Lys43 sits in the Asp-Lys-Ala turn where lipoyl domains typically carry their cofactor, and it marked one edge of the site on this target, a lipoyl-binding domain-containing protein from Alphaproteobacteria. From the acidic Glu40 and Asp42 beside it, the site ran across Thr18 and Ser20 to the stretch from Gln58 to Leu66.

Target sequence: MKIRVKVPKLGLTIEEVTLSSWEKNEGDSVAADEVIATVEGDKANFEVVSPAAGRLLQRVANVGDLVPIGGEIAIVEIG

The binder was an antibody Fv. Its heavy- and light-chain residues are prefixed H: and L:, target residues have no prefix, and numbering is sequential along each chain.

Starting design: VH: QVQLVQSGAEVKKPGASVKVSCKASGYTFKRYDIHWVRQAPGQGLEWMGNIFYQAGYTNYAEKFKNRVTMTRDTSISTAYMELSRLRSDDTAVYYCARKEHGTPDVYWGQGTLVTVSS VL: DIVMTQSPLSLPVTPGEPASISCRSSQNLQNSNGVNGLEWYLQKPGQSPQLLIYKGSNRASGVPDRFSGSGSGTDFTLKISRVEAEDVGVYYCFQNYDVPFTFGQGTKVEIK

Here is the predicted structure of the unmutated complex.
């Protein structure tokens, strides 16, 4: 089963973020709520977490990419 | 259109610190990150780290991460790289490069020669 | 860290002839959308570097069409279809796939 990890809503005015770093590599095991990426909003950095335990299957965005709120950044494989 | 002007050449003694500035001129705020790249005499380019302009997130190459600090002052459109505990093999030209987000544009500063000698 | 290995390191050329520079990465630079985190830069003598190619194969604005980038994943090539005197300098591949970002060693292109 695959879960698409998306940039969460981060406040009233933030419409897009920049991916500033990956904390996990493709193939790594991840726990539920484990940080997998850091994104930059307008004035602050935010952590994007895996919603479930599994394996980071794919990194969809690169560091430096603009990603809209709700945009996909990763795929996590469960089970 | 965007120009990056770096601070002037510096001569330092071993053990000192240096802080190089990189000021953007020309234009309108956009989302970007500033990279610092150095080049020792007769050598290749070496990536040191970057700083994301909006919120100041930094990534450092392992070689430098406990001697380098990258900051920016958004009120004057200026990024800074400070390298501490200098040694002779830190002698290099230090470049800043501005990488735009959303376009492929990259702008380079003119370079700052830092000479470390006793 | 991703190691970037260029070959050759020195490339003497005759004007009007083609040139080819290889860059190999220690890790795959292609993301799941097919985007390669690979750039090529030229540093002419006495100048700051300038971007030639981004995402493996796209020419930057103002770069002549005699420059082309190809390859994906771990093997990339920069080609100059007909070398001109103004193409002299050191060419670097650079990966921006994963932090820390890394340059290749450089390939010095010079007129023989």
């Amino acid at each position: 089963m695959k879960i698409r990890v998306k940039v969460p809503k981060l406040g009233l005015t933030i419409e897009e973020v920049t991916l500033s770093s990956w904390e996990k590599n493709e193939g790594d095991s991840v726990a539920a709520d484990e940080v997998i990426a850091t994104v930059e909003g307008d004035k602050a950095n935010f952590e994007v977490v895996s919603p479930a335990a599994g394996r980071l299957l794919q990194r969809v965005a690169n560091v430096g990419d603009l990603v809209p709120i709700g945009g996909e950044i990763a795929i996590v494989e469960i089970g | 259109q965007v120009q990056l002007v770096q601070s002037g050449a510096e001569v330092k003694k071993p053990g000192a610190s240096v802080k190089v500035s990189c000021k953007a001129s020309g234009y309108t705020f956009k989302r970007y990150d500033i990279h610092w790249v150095r080049q020792a005499p007769g050598q290749g380019l070496e990536w040191m780290g970057n700083i994301f302009y909006q919120a100041g997130y930094t990534n450092y190459a392992e070689k430098f991460k406990n001697r380098v600090t990258m900051t920016r002052d958004t009120s004057i459109s200026t990024a800074y790289m400070e390298l501490s505990r200098l040694r002779s093999d830190d002698t290099a030209v230090y470049y800043c490069a501005r990488k735009e987000h959303g376009t492929p544009d990259v702008y380079w500063g003119q370079g700052t020669l830092v000479t470390v000698s006793s | 860290d991703i190691v970037m290995t260029q070959s050759p390191l020195s490339l003497p050329v005759t004007p009007g002839e083609p040139a080819s520079i290889s860059c190999r990465s220690s890790q795959n630079l292609q993301n799941s959308n097919g985007v390669n985190g690979l750039e090529w830069y030229l540093q002419k003598p006495g100048q700051s570097p300038q971007l030639l190619i981004y995402k493996g194969s796209n020419r930057a604005s103002g770069v002549p069409d005699r420059f082309s980038g190809s390859g994906s994943g771990t093997d990339f090539t920069l080609k100059i279809s007909r070398v001109e005197a103004e193409d002299v300098g050191v060419y670097y591949c650079f990966q921006n796939y994963d932090v820390p970002f890394t340059f290749g060693q450089g390939t010095k292109v010079e007129i023989k």

Every structure and binding outcome here came from computation, not experiment. Each candidate was built on, and compared with, the baseline, meaning the best design up to that point.

## Candidate 1

H:Y53P and L:N33Y replaced residues that grazed Glu40 and Val60, respectively, while H:Y57E removed a tyrosine that hydrogen-bonded to Ser21 and lay against Ser20, Thr38 and Asn45. The model judged this candidate far less likely to bind and could not place it reliably. Proline may have strained CDR-H2, or glutamate may have been repelled by the acidic surface.

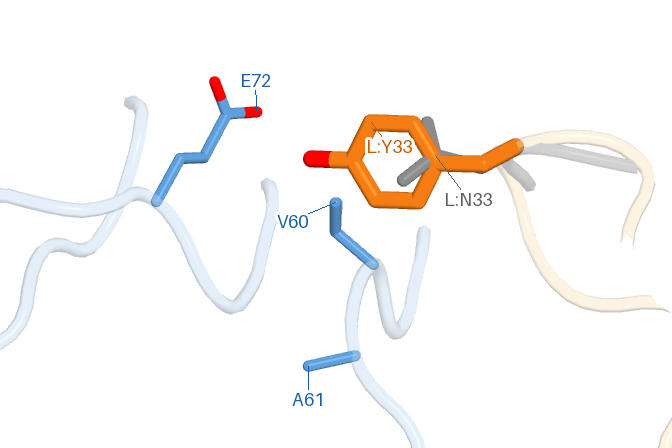
L:N33Y is overlaid on the baseline pose near Val60, Ala61 and Glu72, with the old side chain gray, the new one orange and target residues blue. Only one of the repeated predictions is pictured each time, with dashes for its possible hydrogen bonds; the text goes by what most predictions agree on, which may be fewer bonds.

## Candidate 2

H:F52Y added a hydroxyl to the ring resting on Thr18, Ser20, Glu40 and Val63. L:N31W replaced an asparagine hydrogen-bonded to Asn62 and the Val60 backbone. Predicted binding was much weaker, and no convincing pose emerged. Either position may have lacked room for a larger side chain.

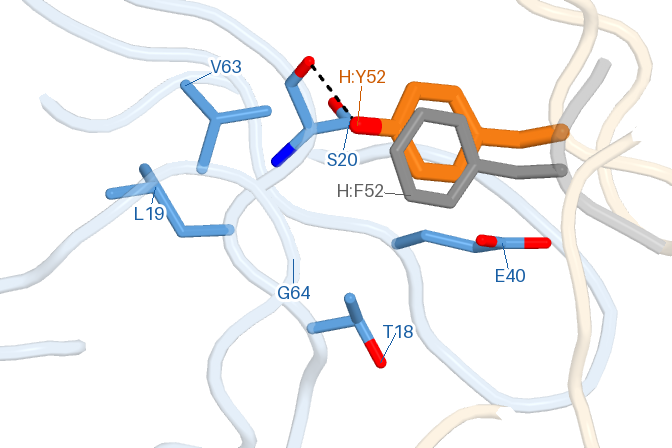
H:F52Y is shown with Thr18, Ser20, Glu40 and Val63.

## Candidate 3

L:N31S shortened that same asparagine, and L:D98Y replaced the aspartate paired with Arg59. By the model, binding became far less likely, with no dependable placement. Tyrosine could not preserve the salt bridge, and serine may have been too short to reach the asparagine's partners.

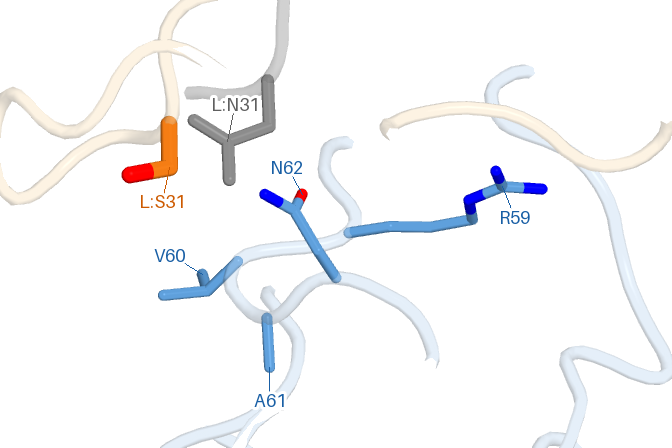
L:N31S is shown beside Arg59, Val60, Ala61 and Asn62.

## Candidate 4

L:D98Q neutralized the partner of Arg59, and L:V99Y enlarged a valine resting against Val63. The pair was predicted to bind much more weakly, and its orientation was unresolved. Losing the charge was again a plausible cause, though so was crowding by the tyrosine.

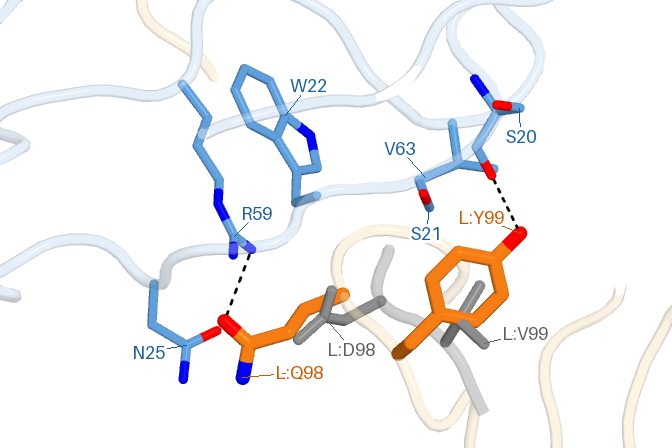
L:V99Y and L:D98Q are shown with Ser20, Trp22, Arg59 and Val63.

## Candidate 5

H:F52W expanded the ring over Thr18 and Val63. With it came L:S32N, at a serine touching Gln58, and L:Y97W, at a tyrosine skimming Glu26, Arg59 and Asn62. The modelled likelihood of binding fell sharply, leaving no trustworthy complex. All three substitutions added bulk, which may have kept the loops from seating.

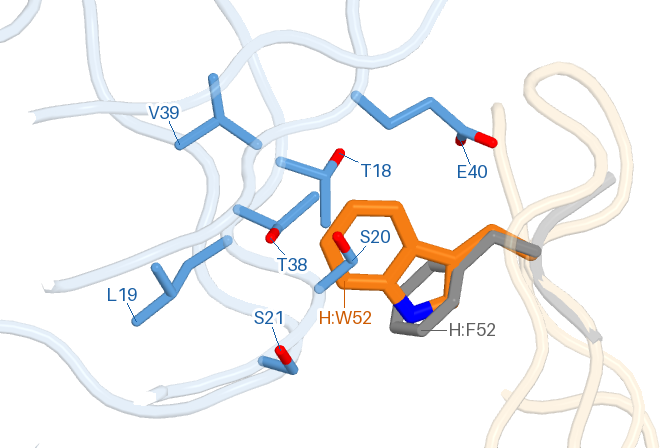
H:F52W is overlaid on the baseline pose near Thr18, Ser20, Thr38 and Glu40.

## Candidate 6

H:Y57K replaced the tyrosine spanning Ser20, Ser21, Thr38 and Asn45. H:H101S removed a histidine that hydrogen-bonded to Thr18 and leaned on Leu66, and L:N96T changed a residue with no lasting target contact. This candidate was predicted to bind more tightly, and all three substitutions entered the baseline.

H:Lys57 kept only the packing on Ser20. H:Ser101 brushed Thr18, Gly64 and Leu66, and L:Thr96 brushed Asn62. H:Gln54 gained a backbone hydrogen bond to Glu40, while H:Phe52 lost its contact there. These mostly thinner contacts did not explain the gain, although lysine's charge may have suited the acidic target.

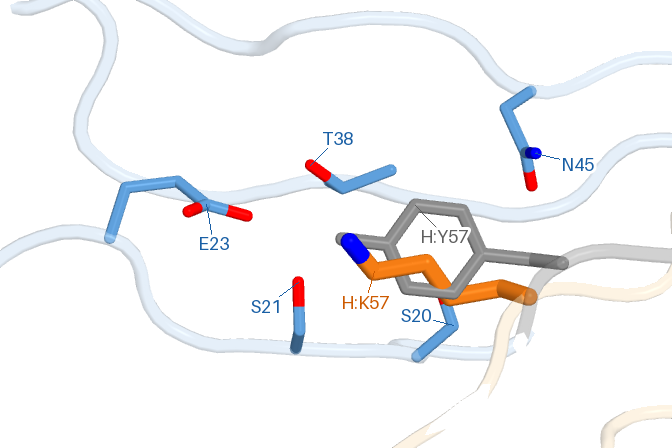
H:Y57K is shown with Ser20, Ser21, Glu23, Thr38 and Asn45.

## Candidate 7

H:E100D shortened a CDR-H3 residue that stayed clear of the target, and L:S32G removed the side chain touching Gln58. Predicted binding tightened again, so both were carried forward.

H:Asp100 still made no steady contact, but L:Gly32 formed a main-chain-to-main-chain hydrogen bond with Arg59. L:Asn33 settled onto Val60 and H:Ser101 onto Leu66, while H:Gln54 lost its new hydrogen bond. Glycine's flexibility may have let CDR-L1 approach more closely, though an indirect contribution from the aspartate could not be excluded.

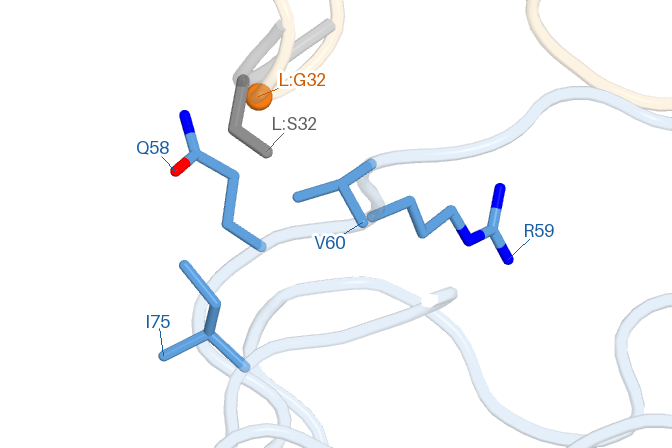
L:S32G is shown beside Gln58, Arg59, Val60 and Ile75.

## Candidate 8

H:Y53P, at the tyrosine grazing Glu40, was combined with H:S101T, at the serine on Leu66, and L:V35T, at a valine just reaching Asn62. The model found binding much less likely and settled on no reliable pose, so the baseline stood. Proline, shared with candidate 1, may have distorted CDR-H2, but it was never tested alone.

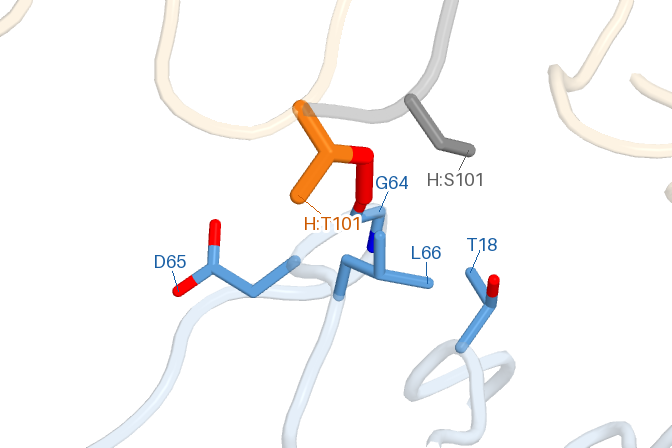
H:S101T is shown with Thr18, Gly64, Asp65 and Leu66.

## Candidate 9

H:A55D altered an alanine that nestled against Glu40 and Ala44 and hydrogen-bonded to Glu40 through its backbone. L:N31K replaced the asparagine now packed on Val60 and bonded to Asn62. Binding was predicted to be far weaker, with the placement uncertain. An aspartate so near Glu40 would probably be repelled, and lysine could not mimic the compact amide.

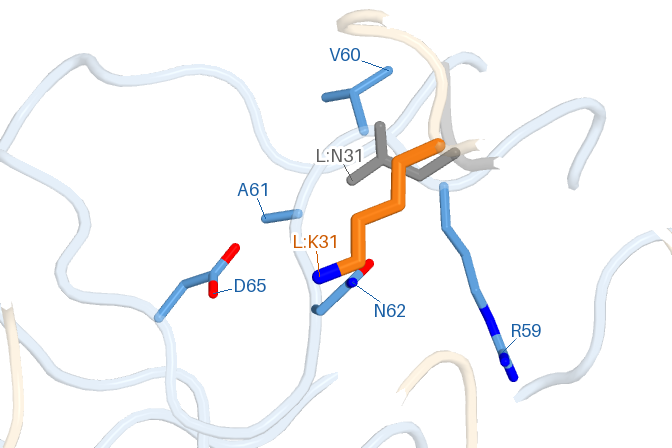
L:N31K is overlaid on the baseline pose near Val60, Asn62 and Asp65.

## Candidate 10

H:R31G removed an arginine that formed a salt bridge with Asp42 and hydrogen-bonded to the backbones of Glu16, Glu40 and Gly41. L:N31D put a charge on the partner of Asn62. Together they were predicted to bind much more weakly. H:Gly31 held no steady contact, and L:Asp31 lay close to Asp65, so lost attraction and new repulsion probably both counted.

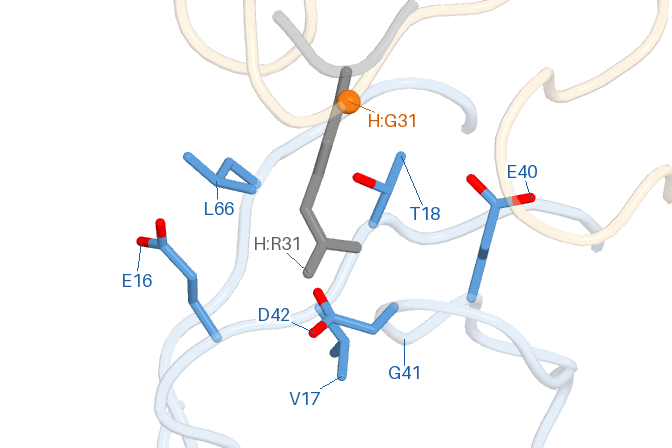
H:R31G is shown with Glu16, Glu40, Gly41 and Asp42.

## Candidate 11

H:S101L enlarged the serine on Leu66, and L:F101S removed a ring packed against Val63. The result was less likely to bind, by the model. H:Leu101 covered Thr18, Gly64 and Leu66, but L:Ser101 lost touch with the target. H:Gln54 regained its backbone bond to Glu40, while H:Arg31 lost its bonds to Glu40 and Gly41. The leucine's packing apparently could not offset these losses.

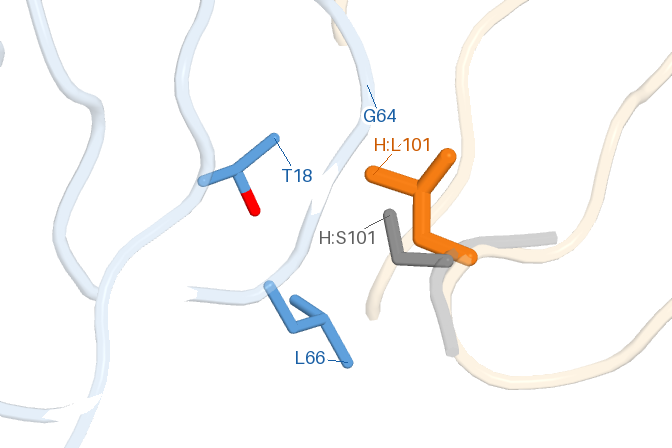
H:S101L is shown beside Thr18, Gly64 and Leu66.

## Candidate 12

H:G102Y and L:N31Y placed rings at a glycine skimming Leu66 and at the asparagine bonded to Asn62. The predicted chance of binding dropped steeply, and the Fv found no well-defined position. Either ring may have been too large, and glycine may have been needed for the CDR-H3 turn.

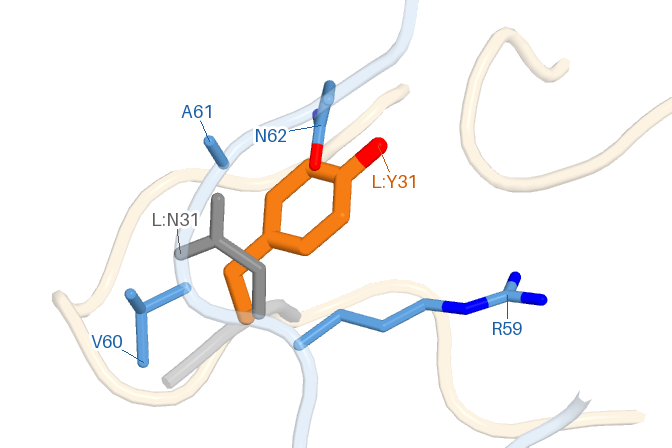
L:N31Y is overlaid on the baseline pose near Arg59, Val60 and Asn62.

## Candidate 13

H:R31H exchanged the arginine paired with Asp42, and H:Y53I replaced the tyrosine at the edge of Glu40. This candidate was predicted to bind more weakly. H:Ile53 still grazed Glu40, but H:His31 made no lasting contact, and H:Ser101 slipped off Leu66. Histidine, shorter and mostly neutral, probably could not take over the arginine's role.

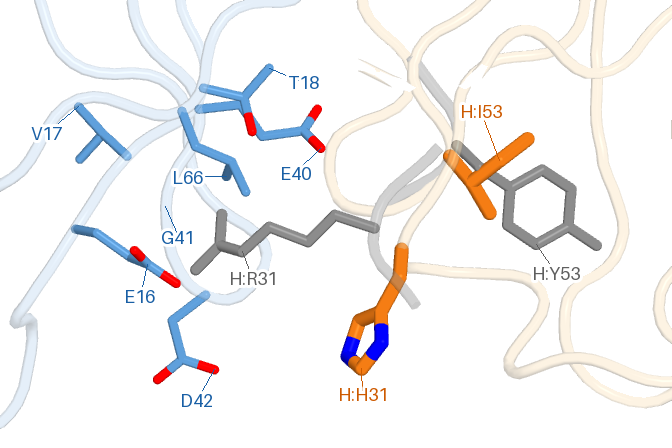
H:R31H and H:Y53I are shown with Glu16, Glu40, Gly41 and Asp42.

## Candidate 14

H:G102A added a methyl group near Leu66, and L:N31R lengthened the residue against Val60 and Asn62. Modelled binding was far weaker. Yet L:Arg31 formed a salt bridge with Glu26, hydrogen-bonded to Asn62 and the Arg59 backbone, and lay along Arg59 to Asn62. H:Ala102 only brushed Leu66, and H:Gln54 recovered its backbone bond to Glu40. The contacts did not account for the drop.

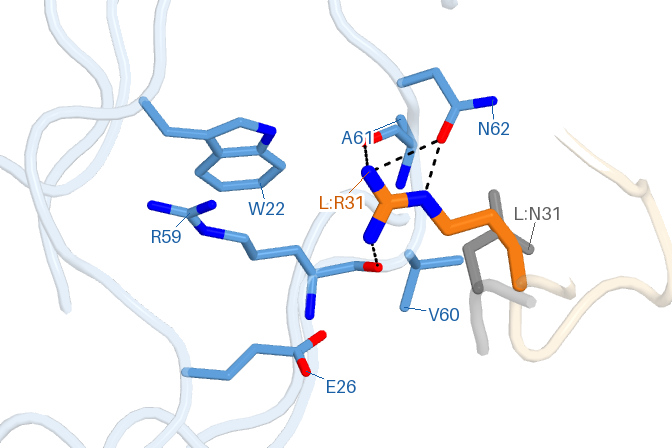
L:N31R is shown with Glu26, Arg59, Val60 and Asn62.

## Candidate 15

H:G56R replaced a glycine grazing Glu40, while L:G37H and the reversion L:T96N changed residues grazing Asn62. The model rated binding much less likely. L:His37 packed and hydrogen-bonded with Asn62, whereas H:Arg56 and L:Asn96 made only glancing contacts. H:Gln54, L:Asn31 and L:Tyr97 gained hydrogen bonds involving backbone atoms, and H:Arg31 lost its bond to Gly41. The contacts again offered little explanation, though replacing the glycines may have strained the loops.

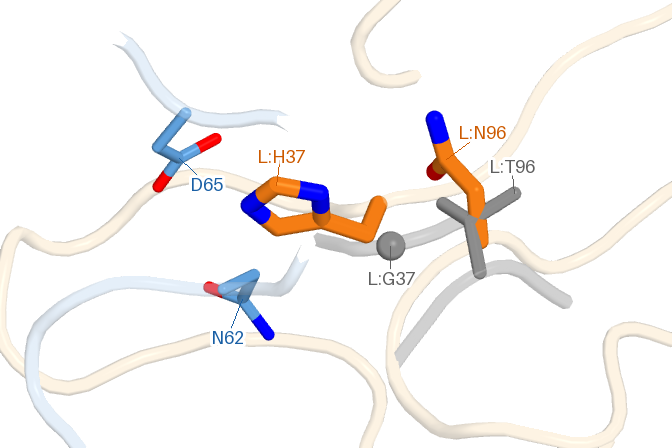
L:G37H and L:T96N are shown beside Asn62 and Asp65.

## What the predictions favored

Candidate 7 was the best design, carrying H:Y57K, H:E100D, H:H101S, L:S32G and L:N96T. It was predicted to bind much more tightly than the starting design, although its modelled interface was only moderately confident.

Final design: VH: QVQLVQSGAEVKKPGASVKVSCKASGYTFKRYDIHWVRQAPGQGLEWMGNIFYQAGKTNYAEKFKNRVTMTRDTSISTAYMELSRLRSDDTAVYYCARKDSGTPDVYWGQGTLVTVSS VL: DIVMTQSPLSLPVTPGEPASISCRSSQNLQNGNGVNGLEWYLQKPGQSPQLLIYKGSNRASGVPDRFSGSGSGTDFTLKISRVEAEDVGVYYCFQTYDVPFTFGQGTKVEIK

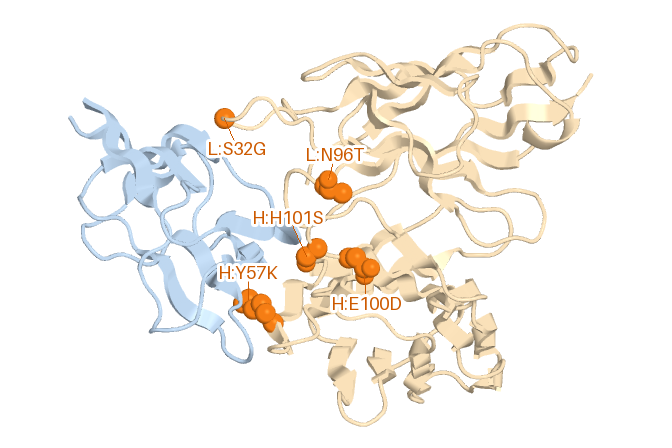
The final complex is shown with the target pale blue, the binder pale orange and side chains that differ from the start as orange spheres.

Because substitutions always came in groups, each positional preference remained an inference. The predictions favored a charge pair at each end of the site: H:Arg31 with Asp42 and the nearby backbone, and L:Asp98 with Arg59. Between them, they favored the rings of H:Phe52 and L:Phe101 around Val63, and a small residue, H:Ala55, against Glu40. The favored design also had H:Lys57 and H:Asn59 at Ser20, and H:Ser101 at Leu66.

In CDR-L1, the predictions favored glycine at L:32, pairing with the Arg59 backbone, and asparagine at L:31, bonded to Asn62; every candidate that replaced this asparagine fared far worse. They argued against acidic side chains near Glu40 or Asp65, larger rings at H:52, proline at H:53, and replacing the glycines at H:56, H:102 and L:37, even when a candidate gained contacts.